Nanobody substitutions against an HTH gntR-type domain-containing protein

How can a binder cover oily side chains while satisfying the polar groups among them? This site on an HTH gntR-type domain-containing protein poses that problem: its helices and loops mix hydrophobic, polar and charged residues, and burying a polar group is costly unless a partner replaces the water it loses.

Target sequence: MKDDGRPLFLRIAEQVENSIVDGTLATEAQVPSTNELAAFHRINPATAAKGVNQLVTDGILYKKRGIGMFVAEGARERLLERRRESFARQYLAPLMAEADKLGLAADELKKMIDGWGDRT

Starting nanobody: QLQLVESGGGLVQAGGSLRLSCTASGFDYSYGWFRQGPGKEREFVASIVLIYSGTYYADSVKGRFTISRDNAKNTLYLQMNSLKSEDTAVYYCAASEQWTARSIRFYDYWGKGTRVTVSS

Structure prediction before any mutation:
Amino acid sequence: MKDDGRPLFLRIAEQVENSIVDGTLATEAQVPSTNELAAFHRINPATAAKGVNQLVTDGILYKKRGIGMFVAEGARERLLERRRESFARQYLAPLMAEADKLGLAADELKKMIDGWGDRT
Amino acid sequence: QLQLVESGGGLVQAGGSLRLSCTASGFDYSYGWFRQGPGKEREFVASIVLIYSGTYYADSVKGRFTISRDNAKNTLYLQMNSLKSEDTAVYYCAASEQWTARSIRFYDYWGKGTRVTVSS
Repeated sequence: MKDDGRPLFLRIAEQVENSIVDGTLATEAQVPSTNELAAFHRINPATAAKGVNQLVTDGILYKKRGIGMFVAEGARERLLERRRESFARQYLAPLMAEADKLGLAADELKKMIDGWGDRT
Repeated sequence: QLQLVESGGGLVQAGGSLRLSCTASGFDYSYGWFRQGPGKEREFVASIVLIYSGTYYADSVKGRFTISRDNAKNTLYLQMNSLKSEDTAVYYCAASEQWTARSIRFYDYWGKGTRVTVSS
């Protein structure tokens, strides 16, 4: 897992979220334990636990006491809704700020977006 | 560095079998096979996601193709049985640092491909 400058527990949480969004982890699938995650990544179990516990708090995962953690019903839909709601703040705002620095007019930016789908 | 080298492609009659191999060292996350048929976009065939100990297949190949990995040899295999003319394509081995099964956009490392031609 590449270091992108973010705290490791956030990167672990994002990996689990992406697995849910793309269907790799289905509804009610059991997520690997914090010990399994820690062993796989050779990291502190507390760091792995912090990553997945955020998803439990957010209602993306749920715990069955003594058994493990599971993908909650509706998790994929909630993740997609949350990501759409935050899209402008996380992606569009930085994009517009950099475009202003570069002197890119809105019409130029729209043309770049229109052409982006032709890339492979 | 990261290397992906495919082999095992060739010409085969419909109904026949081939086994593709891919040497893939330095990756601990997801490995997959993708293919690109004449005039078509590259599409998902099969994958292994190590953290979940899971194998995943496109509906069009399910039951006919089997993905496997020999961890000791760092070799990914695709056993292709009951081949059809529609399976004619260049087959690519790929690897990802994401915990994803299907999303081509998350596969960052690609081999050069091996051609499979299925004749009637």

All structures and outcomes here are computed predictions, with nothing measured at the bench. Numbering runs sequentially along each chain rather than by an antibody scheme, and the nanobody's binding loops are CDR1, CDR2 and CDR3. Each round alters the reference, the best nanobody so far, and is compared with it.

Round 1. Binder Tyr52 in CDR2 hydrogen-bonds to target Ser19 and rests against Thr24, Leu25 and Pro32, while binder Ala101 in CDR3 bonds through its backbone to target Thr24. What do Tyr52Leu and Ala101Leu do together?

Result: Predicted binding is weaker. Leu52 still meets target Leu25 and Pro32, but Leu101 makes little contact. The original hydrogen bonds disappear, and either substitution could be responsible.

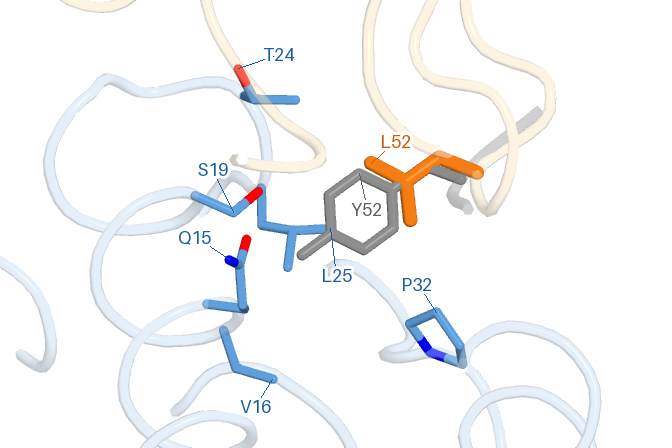
Tyr52Leu near target Ser19, Leu25 and Pro32, with the old side chain gray, the new one orange and target residues blue. Each close-up shows one of several predicted models, with close polar atoms joined by dashes; the description keeps to bonds found in a majority of the models.

Round 2. Binder Gln98 in CDR3 hydrogen-bonds to Gln15 on a target helix. How does Gln98Asp fare?

Result: Predicted affinity is about the same, so the reference stays. Asp98 keeps the bond and lies against target Gln15, suggesting that a shorter polar side chain suffices.

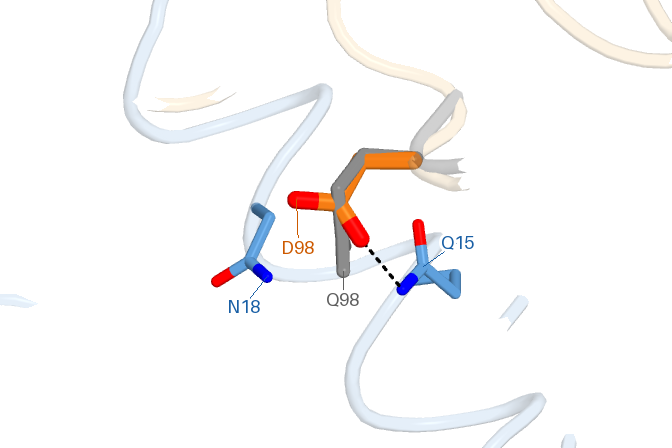
Gln98Asp beside target Gln15 and Asn18.

Round 3. Binder Ile51 in CDR2 touches target Leu37 and Phe40. Does trimming it with Ile51Val matter?

Result: The substitution is predicted to be harmless, though it is not kept. Val51 loses target Leu37 but retains Phe40, apparently enough hydrophobic contact.

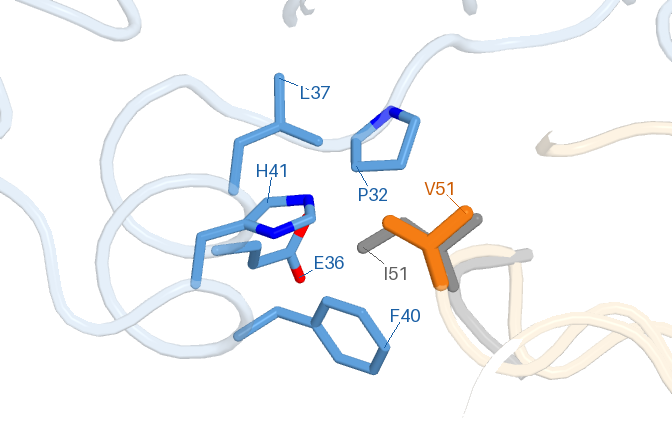
Ile51Val beside target Leu37 and Phe40.

Round 4. In CDR3, Thr100 hydrogen-bonds to target Asp22, and Phe106 grazes target Asn18. What follows from Thr100Gln with Phe106His?

Result: Predicted affinity rises, and both enter the reference. Gln100 hydrogen-bonds to target Gln15 and Ser19 and lies against Asn18 and Asp22, while binder His106 makes no lasting contact. Glutamine's reach along the helix may explain the gain, but neither substitution is tested alone.

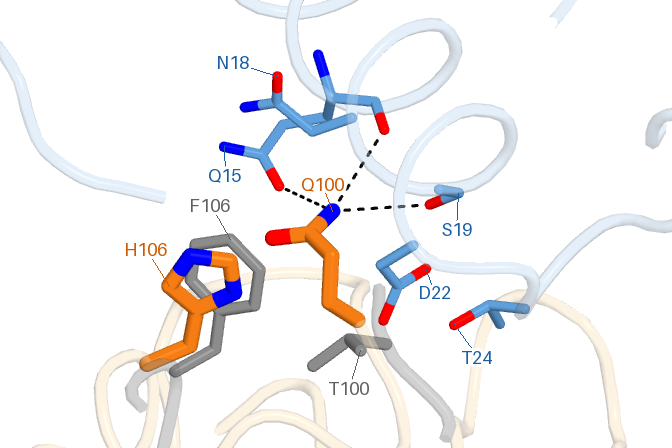
Thr100Gln and Phe106His with target Gln15, Asn18, Ser19 and Asp22.

Round 5. Binder Tyr29 in CDR1 contacts target Met1, Phe40 and His41, hydrogen-bonding to the last, and binder Gln98 now only brushes target Gln15. What about Tyr29Phe with Gln98Ile?

Result: This variant is predicted to bind far worse. Phe29 keeps the packing without the bond, Ile98 presses on target Gln15, and binder Gln100 loses its bond to that side chain. Unsatisfied polar groups at either spot may be the cost.

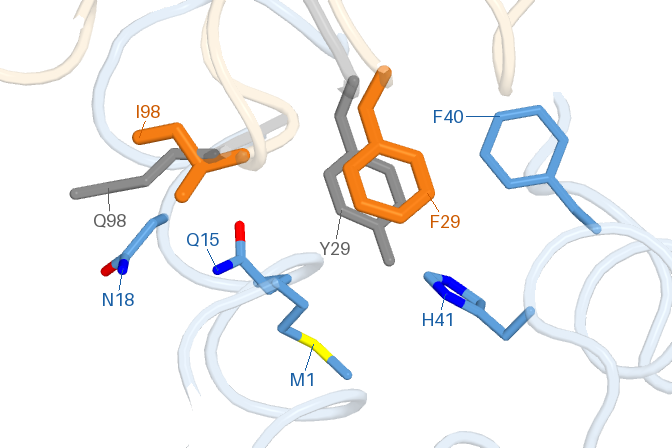
Tyr29Phe and Gln98Ile with target Met1, Gln15, Phe40 and His41.

Round 6. Binder Tyr29 and Tyr52 hydrogen-bond to target His41 and Ser19, respectively. What is the effect of Tyr29Thr with Tyr52Trp?

Result: The pair is predicted to diminish binding. Thr29 reaches only target Phe40, and Trp52 covers target Thr24, Leu25 and Pro32 but loses Ser19. Both losses plausibly contribute.

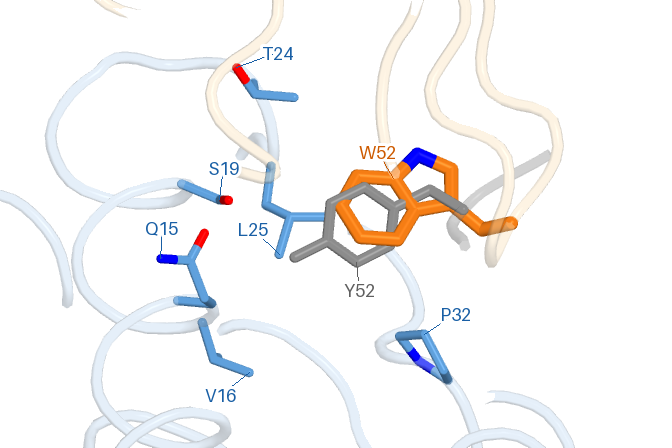
Tyr52Trp near target Ser19, Thr24, Leu25 and Pro32.

Round 7. Binder Arg102 in CDR3 hardly reaches target Asp22. How does Arg102Tyr compare?

Result: Predicted binding is stronger, and Tyr102 is carried forward. Its backbone hydrogen-bonds to target Asp22, and it settles against Asp22 and Gly23. A flat ring probably suits the exposed backbone at glycine, outweighing some bonds lost by binder Gln100.

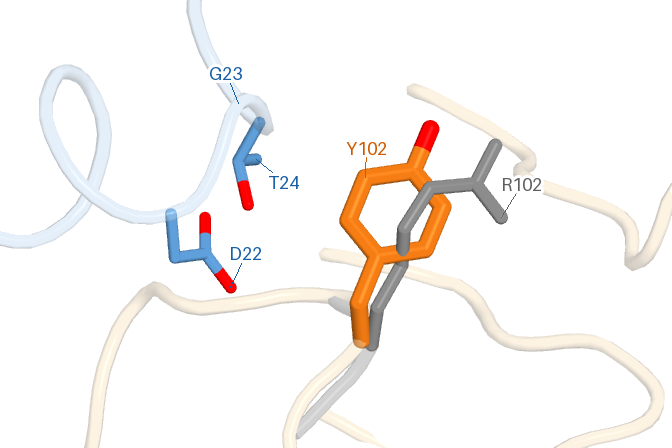
Arg102Tyr beside target Asp22, Gly23 and Thr24.

Round 8. Binder Trp99 in CDR3 nestles among target Gln15, Val16, Leu37 and His41, its backbone bonding to Gln15 and Ser19. What does Trp99Tyr do?

Result: Predicted affinity holds roughly level, and the reference keeps tryptophan. Tyr99 preserves those contacts and adds a hydrogen bond to target His41, so either aromatic side chain seems to fit.

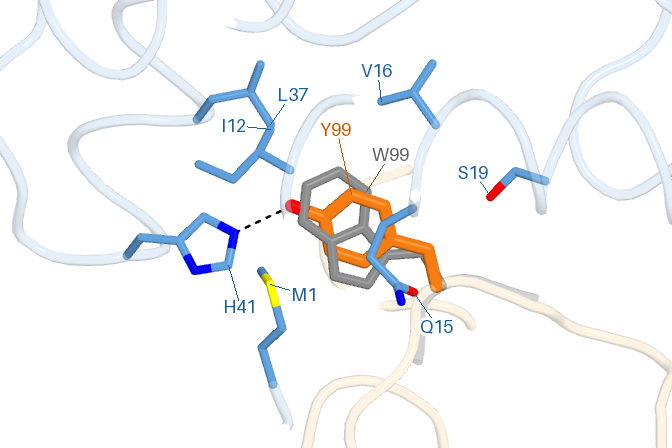
Trp99Tyr among target Gln15, Val16, Leu37 and His41.

Round 9. Binder Trp99 lies between target helices, and binder Tyr102 covers target Asp22 and Gly23. What happens with Trp99Leu and Tyr102Ser?

Result: Predicted affinity falls sharply. Leu99 touches target Gln15 and Phe40 but loses Val16, Leu37 and His41, while binder Ser102 finds no stable partner. Losing aromatic surface is the likely cause, though each position's share is unknown.

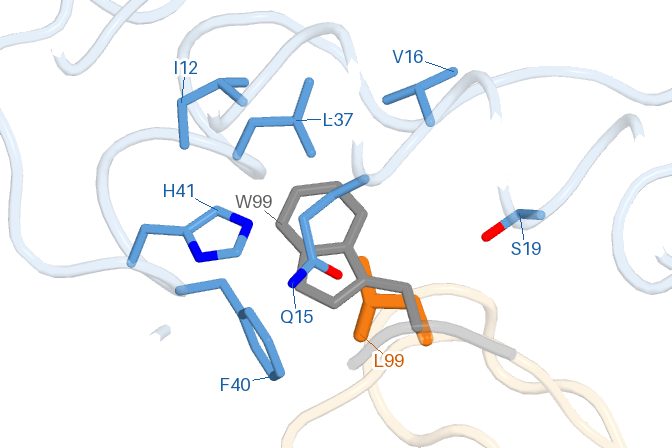
Trp99Leu among target Gln15, Val16, Leu37 and Phe40.

Round 10. Binder Gln98 skims target Gln15 and Asn18, while binder His106 has no consistent contact. How do Gln98Asn and His106Phe fare?

Result: The pair is predicted to boost binding and joins the reference. Asn98 sits against target Gln15 and hydrogen-bonds to it, while the restored Phe106 covers target Asn18 and Asp22. Binder Gln100 and Ser103 also gain hydrogen bonds, suggesting a better-seated CDR3, with neither substitution separately creditable.

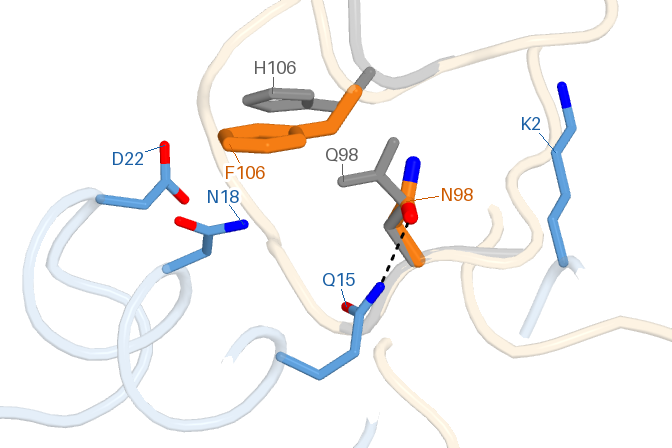
Gln98Asn and His106Phe with target Gln15, Asn18 and Asp22.

Round 11. Binder Gln100 hydrogen-bonds to target Gln15 and Ser19. What does Gln100Arg bring?

Result: Predicted binding is much weaker. Arg100 bonds to target Asn18 instead and sits near target Arg83, while binder Phe106 loses its packing. Repulsion between positive charges probably compounds the lost bonds.

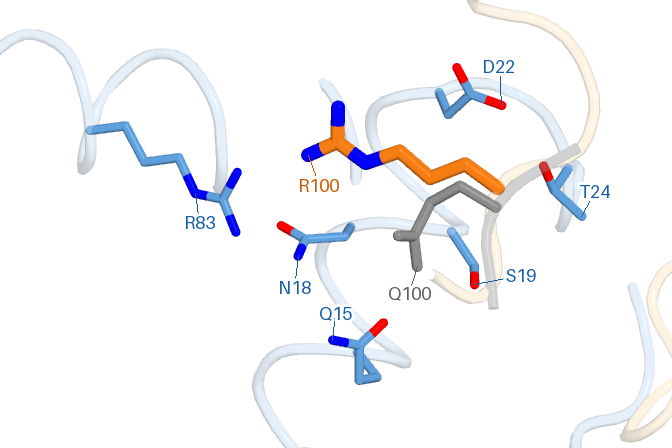
Gln100Arg near target Gln15, Asn18, Ser19 and Arg83.

Round 12. Binder Leu50 in CDR2 leans on target Phe40, and binder Tyr56, at that loop's end, on target Thr24. What comes of Leu50Glu with Tyr56Leu?

Result: The pair is predicted to be very harmful. The nanobody cannot be placed reliably, so its contacts are unknown. A charge against the target's phenylalanine may be costly, as may losing the Tyr56 ring.

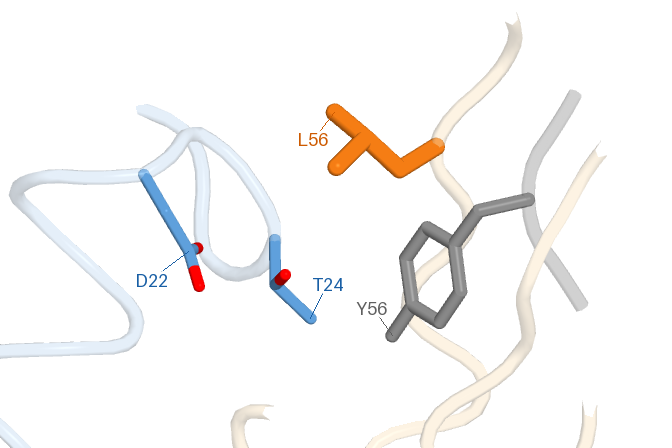
Tyr56Leu near target Asp22 and Thr24.

Round 13. Binder Glu97 in CDR3 hydrogen-bonds to the backbone of target Met1 and Lys2. Does Glu97Asp make a difference?

Result: Predicted binding is essentially unchanged, and Glu97 stays. Asp97 loses target Lys2 but rests on Met1 and keeps the backbone-to-backbone bond there, which presumably depends little on side-chain length.

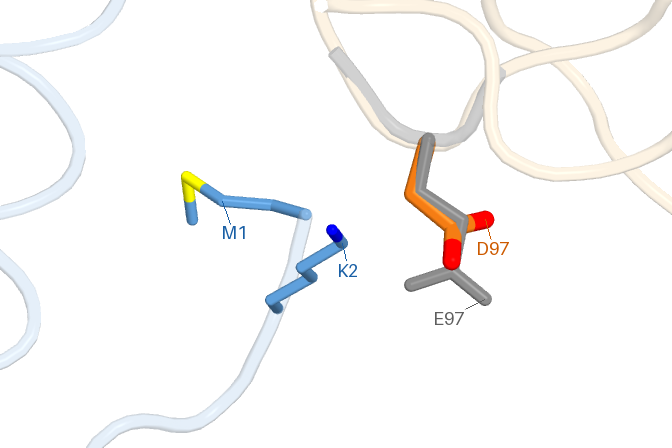
Glu97Asp beside target Met1 and Lys2.

Round 14. Binder Tyr102 now spans target Asp22, Gly23 and Thr24. How does Tyr102Glu compare?

Result: The variant is predicted to bind worse. Glu102 only brushes the target, and binder Ala101 and Phe106 lose contacts with target Asp22. Glutamate lacks the ring and may also be repelled by that aspartate.

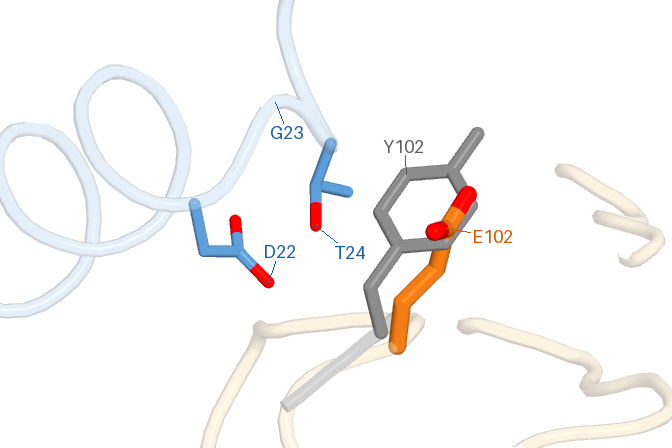
Tyr102Glu beside target Asp22, Gly23 and Thr24.

Round 15. Binder Ile51 sits against target Leu37 and Phe40. What is the effect of Ile51Lys?

Result: Predicted affinity falls steeply, and no dependable binding arrangement emerges. Since valine is tolerated here, the likely problem is a long, charged side chain on a hydrophobic patch.

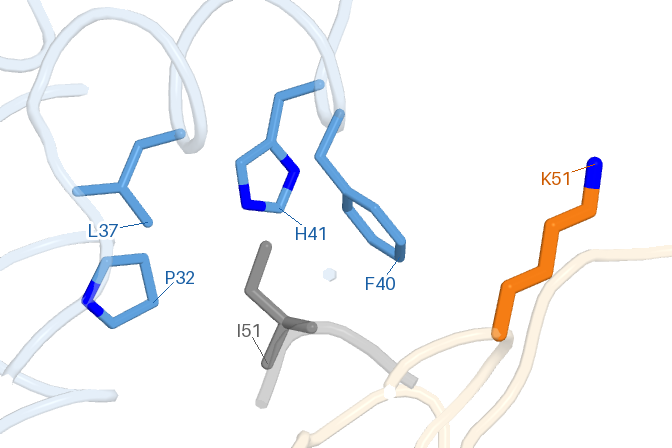
Ile51Lys, laid onto the reference's pose, near target Leu37 and Phe40.

Round 16. Binder Tyr52 hydrogen-bonds to target Ser19, and binder Tyr102 lies over target Asp22 through Thr24. What do Tyr52Phe and Tyr102Ser do?

Result: Together they are predicted to diminish binding. Phe52 retains the packing but loses the bond, Ser102 scarcely meets the target, and neighboring backbone bonds to target Asp22 vanish. The missing hydroxyl, the missing ring or both could account for this.

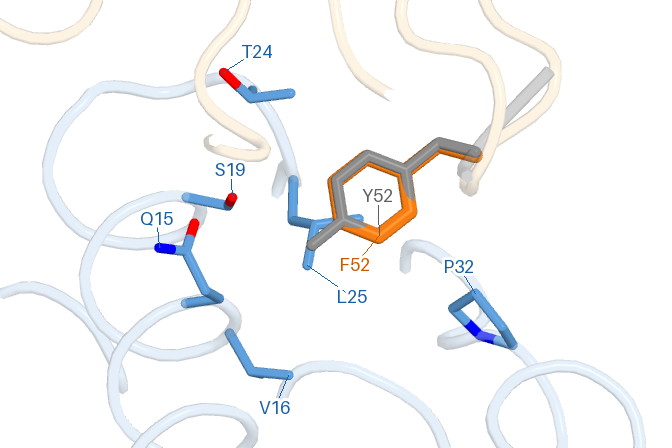
Tyr52Phe near target Ser19, Thr24, Leu25 and Pro32.

Round 17. Binder Tyr52 bridges target Ser19 and the nearby loop residues, while binder Asn98 bonds to target Gln15. What follows from Tyr52Gly with Asn98Gln?

Result: Predicted binding is far weaker, and the complex is too uncertain for contacts to be read. Earlier references accommodate Gln98, so removing the side chain at position 52 is the likelier cause, although it is not isolated.

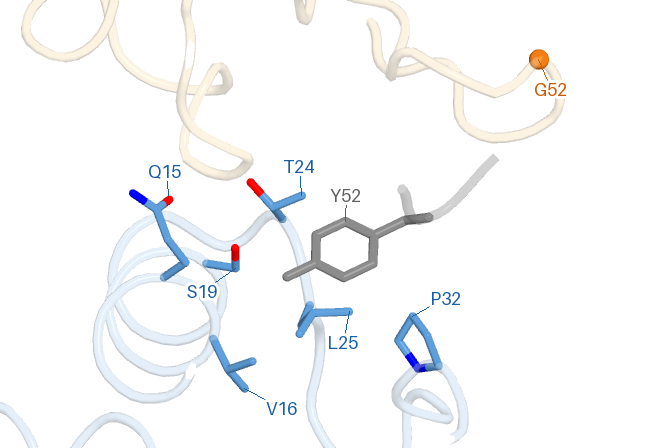
Tyr52Gly, laid onto the reference's pose, near target Ser19, Thr24, Leu25 and Pro32.

The best design overall is the reference from round 10. It differs from the start by Gln98Asn, Thr100Gln and Arg102Tyr, and is predicted to bind far better, with a confidently modelled interface.

Final nanobody: QLQLVESGGGLVQAGGSLRLSCTASGFDYSYGWFRQGPGKEREFVASIVLIYSGTYYADSVKGRFTISRDNAKNTLYLQMNSLKSEDTAVYYCAASENWQAYSIRFYDYWGKGTRVTVSS

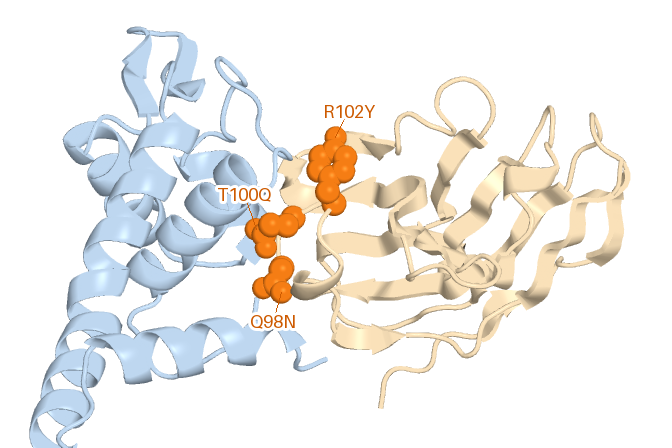
The final complex, with the target pale blue, the binder pale orange and side chains that differ from the start as orange spheres.

The predictions favor a binder that covers the target's hydrophobic patch around Val16, Leu37 and Phe40 with an aromatic side chain at position 99 (tryptophan or tyrosine), isoleucine or valine at 51, and probably leucine at 50. They also favor tyrosines at 29 and 52, which combine packing with hydrogen bonds to target His41 and Ser19, though that evidence comes from paired substitutions.

Along the target's polar stretch from Gln15 to Thr24, the preferred binder combination is asparagine at 98, glutamine at 100, tyrosine at 102 and phenylalanine at 106, with the backbone around Ala101 close enough to hydrogen-bond. Either acidic residue serves at 97, beside the target's amino terminus. The predictions argue against placing charge on the hydrophobic patch, bringing like charges toward target Asp22 or Arg83 from positions 102 and 100, and replacing interface rings with small side chains.